Scientist: Which surface of the target, an acylphosphatase from Solobacterium, does this 70-residue minibinder cover?

The target sequence is: MYHVYHLHSLYGLPSRKSILYNHYKEDVMVRYHIFVEGRVQGVGFRYFVQMHAQSYGLTGSVKNLDNGLVEIYVQGESDTIDLFLATIIKGDGRFIKVNDYSCKSVPIIPDERRFTCQYY

The starting binder is: DPDPGLSPEFRRGLTQFVVDAAERQLGPDSPAAKRIRRKARRVRAGELAFDDFVRFVLREFREHRRRRRQ

Co-folded model of the target and the binder:
């Protein structure tokens, strides 16, 4: 099941109630399948995503879909992916504007080593 | 203003999202989490750029992992 996050209601995200401090979180390899909606095609967003994913050491892919969404797969440590998401959601402050995204946990791909940008 | 396209409301929400992630990873009472919360106040006040804040938090995560592996 995809979790849909509306950015204008960011305060309502699960994080507002969820600081559970029983133990420090162990490093956990995860993979997310993400769809992004907004002004995200034709504005350099795929390159923006790839560059940030690479700088965080994350693997996966990004591509434009015909319906105007951008599809992202991202894999790596879960805490690092949270920081990557915050960066992508913020956008570049100029041309890239993320309105909404959806996120679903999917099985990892062993030995994935790159973050690729698929040009349509 | 270090983030001129970012409304105060959106800046606060993004900043809190990052703080919540940091507290899950580091524990809310850890010295690293306390440092992160102090920096977050500066982001909300418009005194620290959001991207610089995220870079700081990433460094704290990497240091935390490095210490645990020793």
């Amino acid at each position: 099941m995809y979790h849909v996050y509306h950015l204008h209601s960011l305060y309502g995200l699960p994080s507002r109630k969820s600081i559970l401090y029983n133990h420090y979180k162990e490093d956990v390899m995860v993979r997310y399948h993400i769809f992004v909606e907004g002004r995200v095609q034709g504005v350099g967003f795929r390159y923006f995503v790839q560059m940030h994913a690479q700088s965080y050491g994350l693997t996966g892919s990004v591509k434009n879909l015909d319906n105007g969404l951008v599809e992202i797969y991202v894999q790596g440590e879960s805490d690092t992916i949270d920081l990557f998401l915050a960066t992508i959601i913020k956008g570049d402050g100029r041309f890239i504007k993320v309105n909404d995204y959806s996120c679903k946990s999917v099985p990892i791909i062993p030995d994935e080593r790159r973050f690729t940008c698929q040009y349509y | 203003d270090p983030d001129p396209g970012l409304s105060p409301e959106f800046r606060r929400g993004l900043t809190q999202f990052v703080v919540d992630a940091a507290e899950r990873q580091l524990g809310p009472d850890s010295p690293a989490a306390k440092r992160i919360r102090r920096k977050a106040r500066r982001v909300r006040a418009g005194e620290l750029a959001f991207d610089d804040f995220v870079r700081f938090v990433l460094r704290e995560f990497r240091e935390h992992r490095r210490r645990r592996r020793q």

Colleague: It mainly covers the helix carrying target residues Asp79 to Lys90. The binder's first and third helices lie against the target's nonpolar Leu83, Ala86 and Ile89, with acidic target residues toward one end and Lys90 at the other. All structures here are predicted, and each verdict on binding is computed from them rather than measured.

Scientist: What does F50L, in the binder's third helix, do?

Colleague: Computed binding goes down sharply. Binder Phe50 rests against target Ala86 and Lys90, whereas the leucine design cannot be placed reliably. The smaller side chain may cover that patch too poorly.

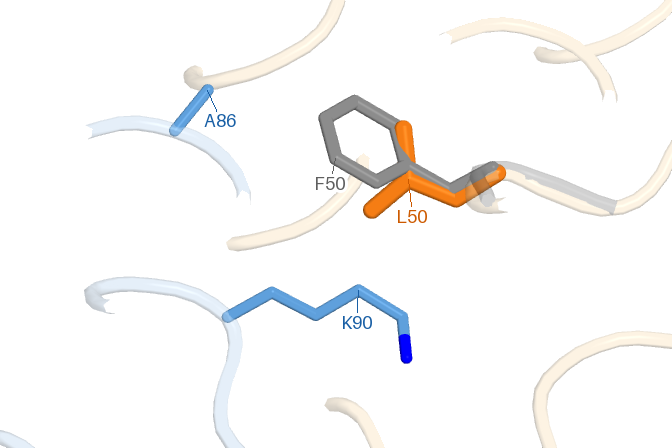
F50L is overlaid on the earlier pose, with the old side chain gray, the new one orange, and target Ala86 and Lys90 blue. The close-ups each come from a single predicted structure, whose polar contacts are dashed; only those that persist from model to model count as bonds in the text.

Scientist: And the neighboring substitution, D51L?

Colleague: It ranks far lower than the starting design. Binder Asp51 forms a salt bridge with target Lys90, which uncharged leucine cannot do. That loss may be why no dependable binding arrangement emerges.

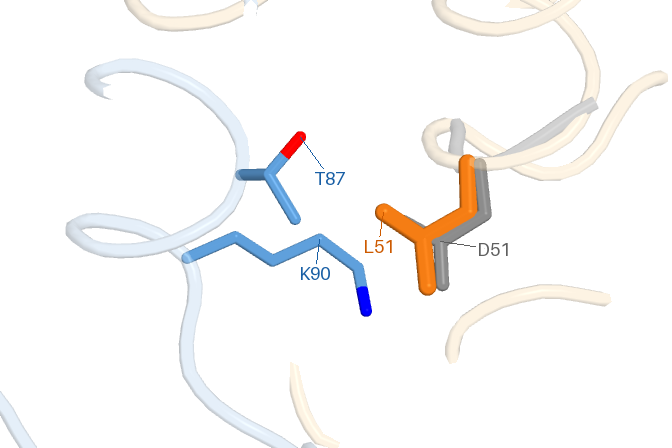
D51L is overlaid on the earlier pose beside target Thr87 and Lys90.

Scientist: How about E9Q, in the first helix?

Colleague: Computed binding is essentially unchanged. Binder Glu9 has no steady partner, and glutamine only grazes target Leu10. Binder Phe10 loses its contact with Leu10, and binder Arg65 its salt bridge to target Glu77, at no evident net cost. The starting design remains the parent sequence, on which substitutions are made.

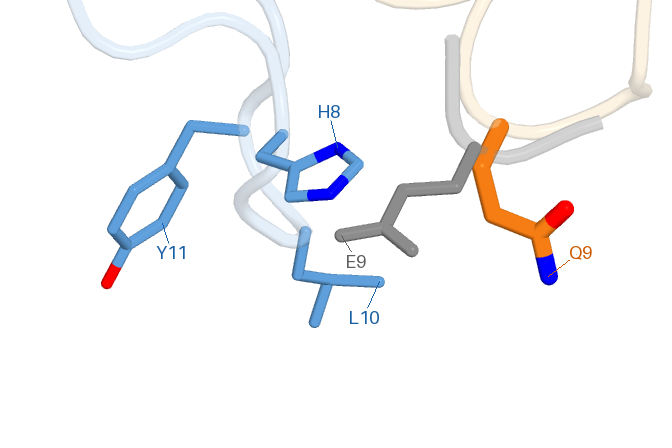
E9Q is shown with target His8, Leu10 and Tyr11.

Scientist: What happens with G5H+F10E+R65K?

Colleague: The modelled interface improves, and this becomes the parent sequence. In the binder's opening loop, His5 lies against target Gly93, which glycine hardly reached. In the first helix, Glu10 trades phenylalanine's packing against target Leu10 and Ile89 for a salt bridge to target Lys97. In the third, Lys65 keeps arginine's salt bridges to target Glu77 and Asp79. Since the substitutions arrive together, none can be given the credit alone.

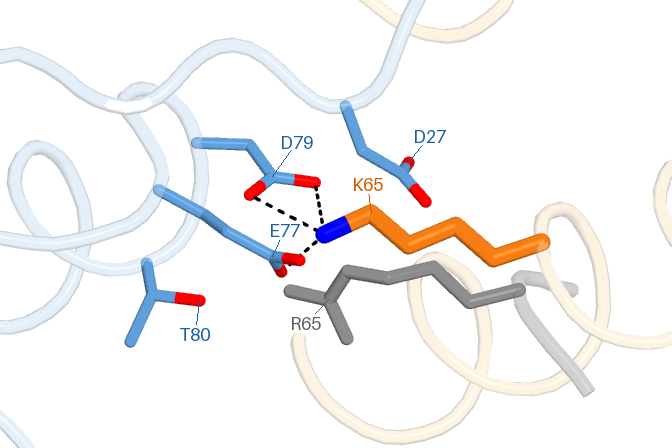
R65K is shown with target Asp27, Glu77, Asp79 and Thr80.

Scientist: From that parent sequence, what does R24A do?

Colleague: It is predicted to bind worse. Arg24, in the binder's first helix, leans on target Tyr21 and pairs with target Asp82. Alanine only brushes target His23 and Tyr24, so the lost reach and charge probably both matter.

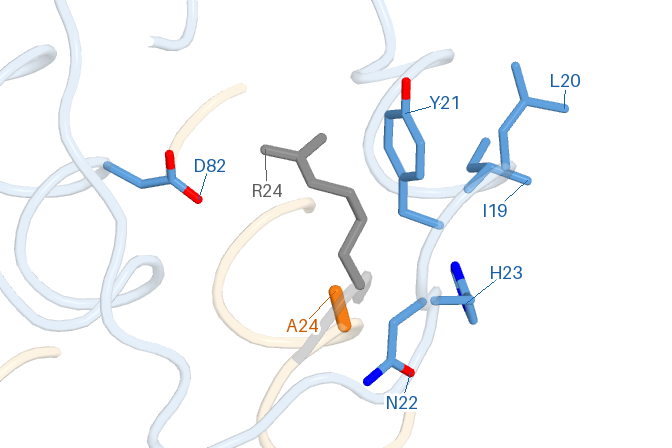
R24A is shown with target residues including Tyr21, His23 and Asp82.

Scientist: And E10H?

Colleague: The calculation disfavors it. Binder Glu10 pairs with target Lys97, while histidine finds no stable contact. This suggests the negative charge is useful here, though it does not settle how glutamate compares with the original phenylalanine.

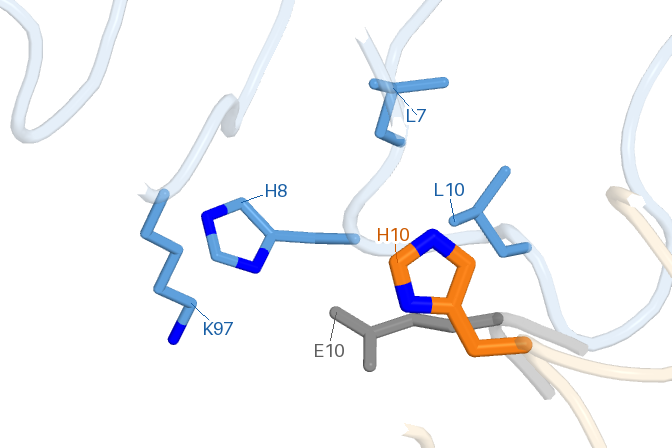
E10H is shown with target Leu7, His8, Leu10 and Lys97.

Scientist: How does F50L fare in the current parent sequence?

Colleague: It ranks far lower here too. Binder Phe50 still sits against target Ala86 and Lys90 in the parent sequence, and leucine again leaves the binder's placement uncertain. The substitutions carried forward apparently cannot make up for the missing ring.

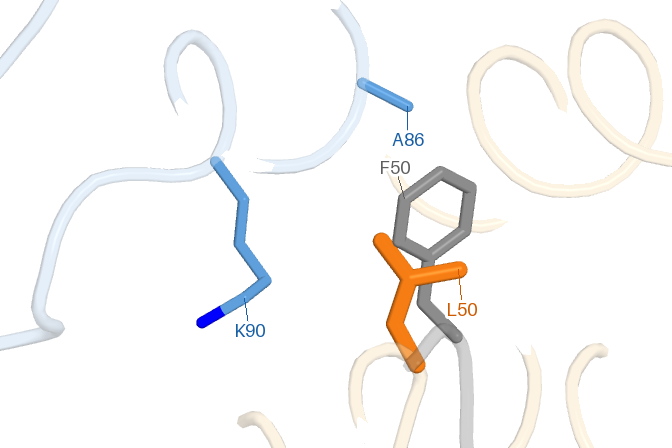
F50L is shown with target Ala86 and Lys90.

Scientist: What about D51E?

Colleague: Computed binding goes down steeply, with no reliable pose. Glutamate keeps the charge that binder Asp51 offers target Lys90 but is one carbon longer. Together with D51L, this suggests the site depends on geometry as well as charge.

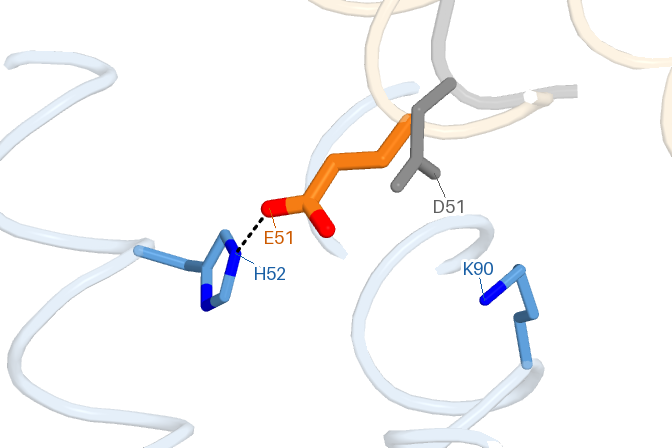
D51E is shown with target His52 and Lys90.

Scientist: What comes of L14D, in the first helix?

Colleague: It is strongly disfavored by the calculation. Binder Leu14 nestles against target Ile89 and Lys90, and the aspartate design has no convincing placement. Despite the nearby lysine, burying a charge where leucine packed is probably costly.

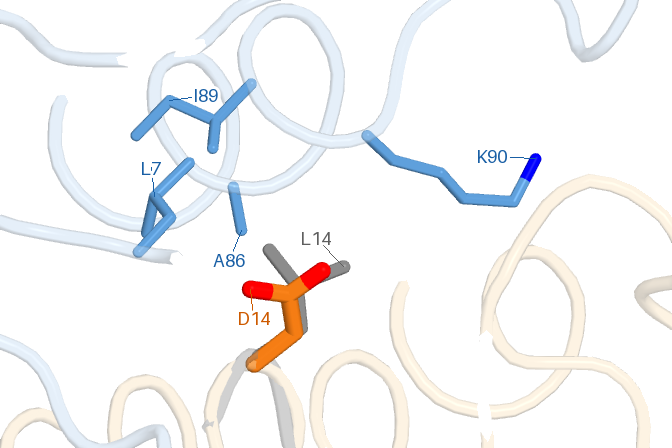
L14D is overlaid on the earlier pose near target Leu7, Ala86, Ile89 and Lys90.

Scientist: And K65P?

Colleague: The modelled interface deteriorates. Binder Lys65 touches target Asp27 and bridges to Glu77 and Asp79, whereas proline holds no steady contact and may strain the helix. The binder also shifts. Its Arg24 gains a salt bridge to target Asp79 and its Arg62 a hydrogen bond to the backbone of target Ser55, but its Glu10 and Arg68 lose their bridges to target Lys97 and Asp27, respectively.

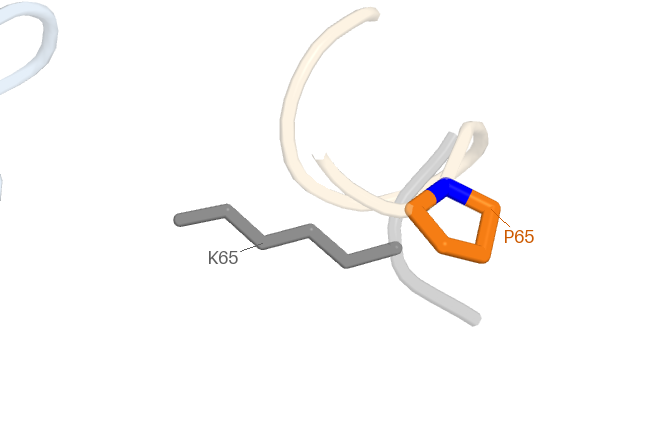
K65P is shown with the old binder overlaid on the new pose and no target residue near enough to draw.

Scientist: What does L14I do?

Colleague: It is predicted to bind far worse. Binder Leu14 meets target Ile89 and Lys90, while isoleucine meets Ala86 and Lys90. Branching closer to the backbone may keep it from reaching Ile89, so being nonpolar seems insufficient without a matching shape.

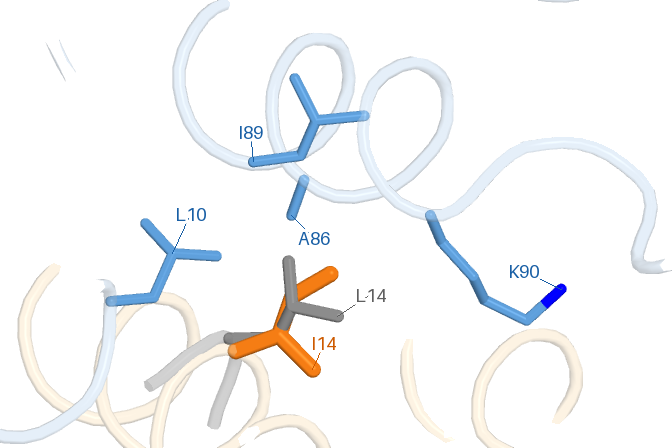
L14I is shown with target Leu10, Ala86, Ile89 and Lys90.

Scientist: How does E9D+F50L+F61Y compare?

Colleague: It ranks far lower and cannot be positioned with confidence. In the parent sequence, Glu9 skims target His8, Phe50 covers target Ala86 and Lys90, and Phe61, in the third helix, lies on target Asp79 and Leu83. F50L alone could account for the drop, so the effects of the other two remain unknown.

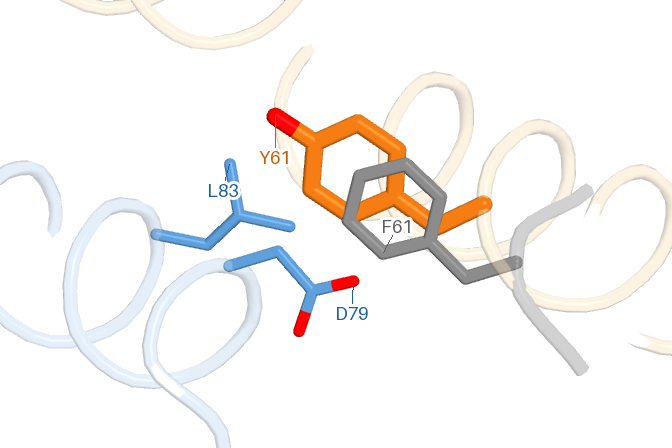
F61Y is shown with target Asp79 and Leu83.

Scientist: What about Q25S, in the first helix?

Colleague: Computed binding goes up, making this the new parent sequence. Binder Gln25 only rests against target Asp79 in the preceding parent sequence, while serine both touches it and hydrogen bonds to it. The short side chain may place its hydroxyl well for that carboxylate. Binder Lys65 also gains packing against target Glu77.

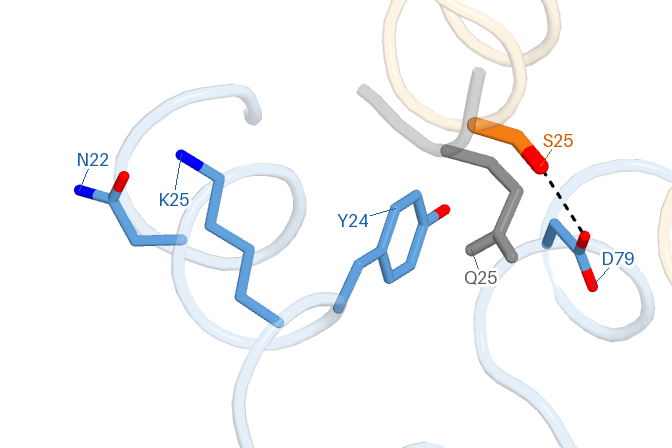
Q25S is shown with target Asn22, Tyr24, Lys25 and Asp79.

Scientist: And H5D+E10F+F50L?

Colleague: The calculation heavily disfavors it and gives no trustworthy pose. It replaces binder His5 beside target Gly93, removes the charge facing target Lys97, and takes the ring away from target Ala86 and Lys90. With F50L present again, the other substitutions cannot be judged separately.

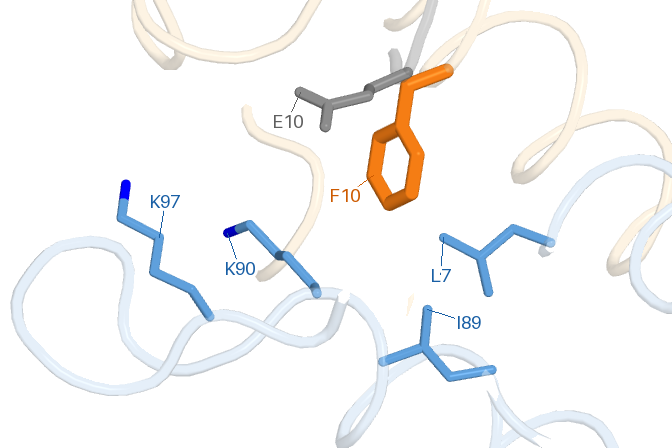
E10F is shown with target Leu7, Ile89, Lys90 and Lys97.

Scientist: What happens with P4A+E9L+K65Q?

Colleague: The modelled interface deteriorates greatly. Binder loop position 4 has no steady contact either way, and Leu9 loses glutamate's faint touch on target His8. Binder Gln65 hydrogen bonds to target Glu77, replacing salt bridges to both Glu77 and Asp79. Elsewhere, binder His5 gains a hydrogen bond to the backbone of target Lys90, and binder Phe17 leaves target Leu85. The lost positive charge is a plausible cause, but it is not isolated.

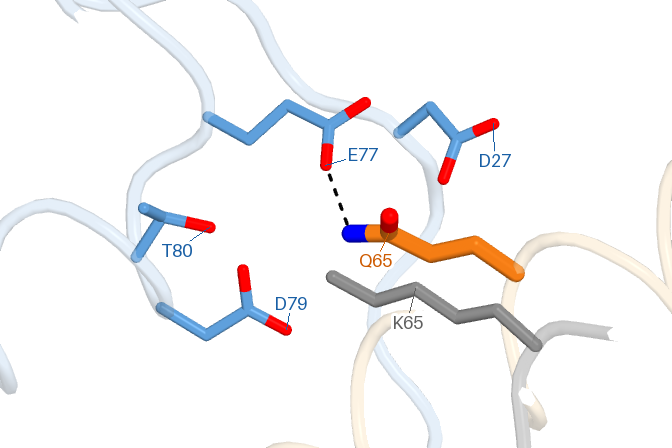
K65Q is shown with target Asp27, Glu77, Asp79 and Thr80.

Scientist: How about E9L+F17I+F61R?

Colleague: It is predicted to bind much worse, despite new contacts. Binder Leu9 now lies against target Tyr11 and Gly12. Binder Arg61 stays against target Asp79, bridges to Glu77 and hydrogen bonds to Thr80, but lacks phenylalanine's contact with Leu83. In the first helix, binder Phe17 sat on target Leu85 and Ala86, whereas isoleucine only grazes Ile19, Ala86 and Ile89. Binder Arg69 also loses its bridge to Glu77. Lost aromatic packing may outweigh the gains, though the effects cannot be separated.

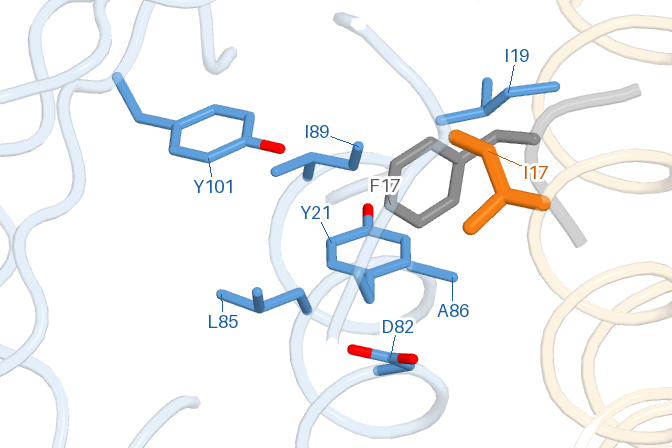
F17I is shown with target residues including Ile19, Leu85, Ala86 and Ile89.

Scientist: What does F50R do?

Colleague: Computed binding goes far down, and the binder has no well-defined placement. Arginine puts a positive charge where binder Phe50 met target Ala86 and the likewise positive Lys90. As leucine is also disfavored, the patch seems to prefer a broad, uncharged ring.

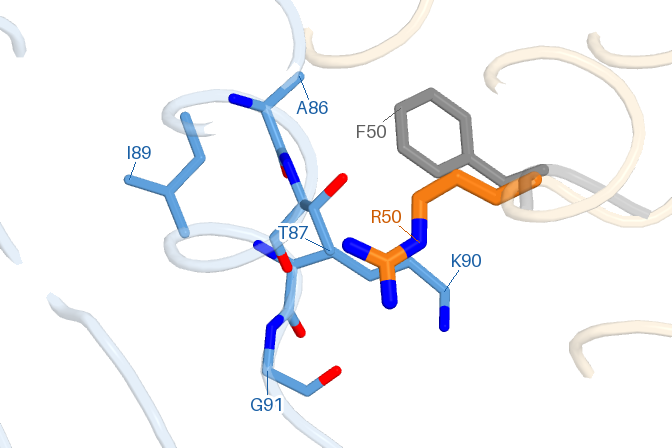
F50R is overlaid on the earlier pose near target residues including Ala86, Ile89 and Lys90.

Scientist: Which design ranks highest overall?

Colleague: The one carrying G5H+F10E+Q25S+R65K. It is predicted to bind far better than the starting design, and its interface is modelled with confidence.

Its sequence is: DPDPHLSPEERRGLTQFVVDAAERSLGPDSPAAKRIRRKARRVRAGELAFDDFVRFVLREFREHKRRRRQ

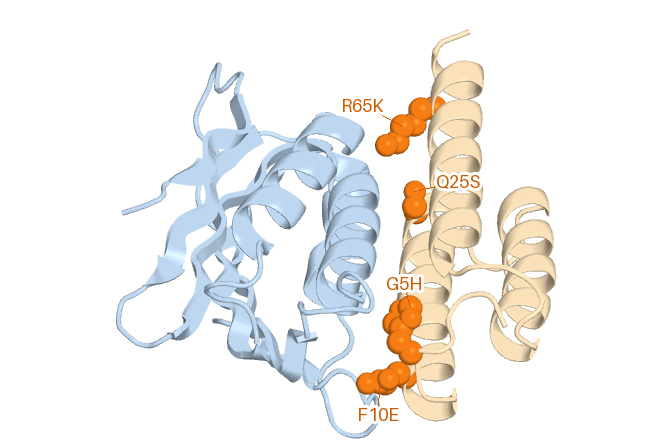
The final complex is shown with the target pale blue, the binder pale orange, and side chains that differ from the start as orange spheres.

Scientist: So what does this target want from a binder?

Colleague: The predictions favor a closely fitted nonpolar core, with binder Phe50 on target Ala86 and Lys90, and binder Leu14 on target Ile89 and Lys90. Binder Phe17 and Phe61 extend that core over target Leu85 and Leu83, though the evidence for them comes only from combined substitutions.

Around the core, they favor complementary polar groups: binder Asp51 for target Lys90, binder Glu10 for target Lys97, binder Arg24 for target Asp82, binder Ser25 for target Asp79, and a positive side chain at binder position 65 for target Glu77 and Asp79. They disfavor charges at binder positions 14 and 50, a smaller side chain at 50, proline at 65, and removal of those salt bridges. Even conservative substitutions such as L14I and D51E carry large predicted costs, so length and shape deserve as much care as chemical class.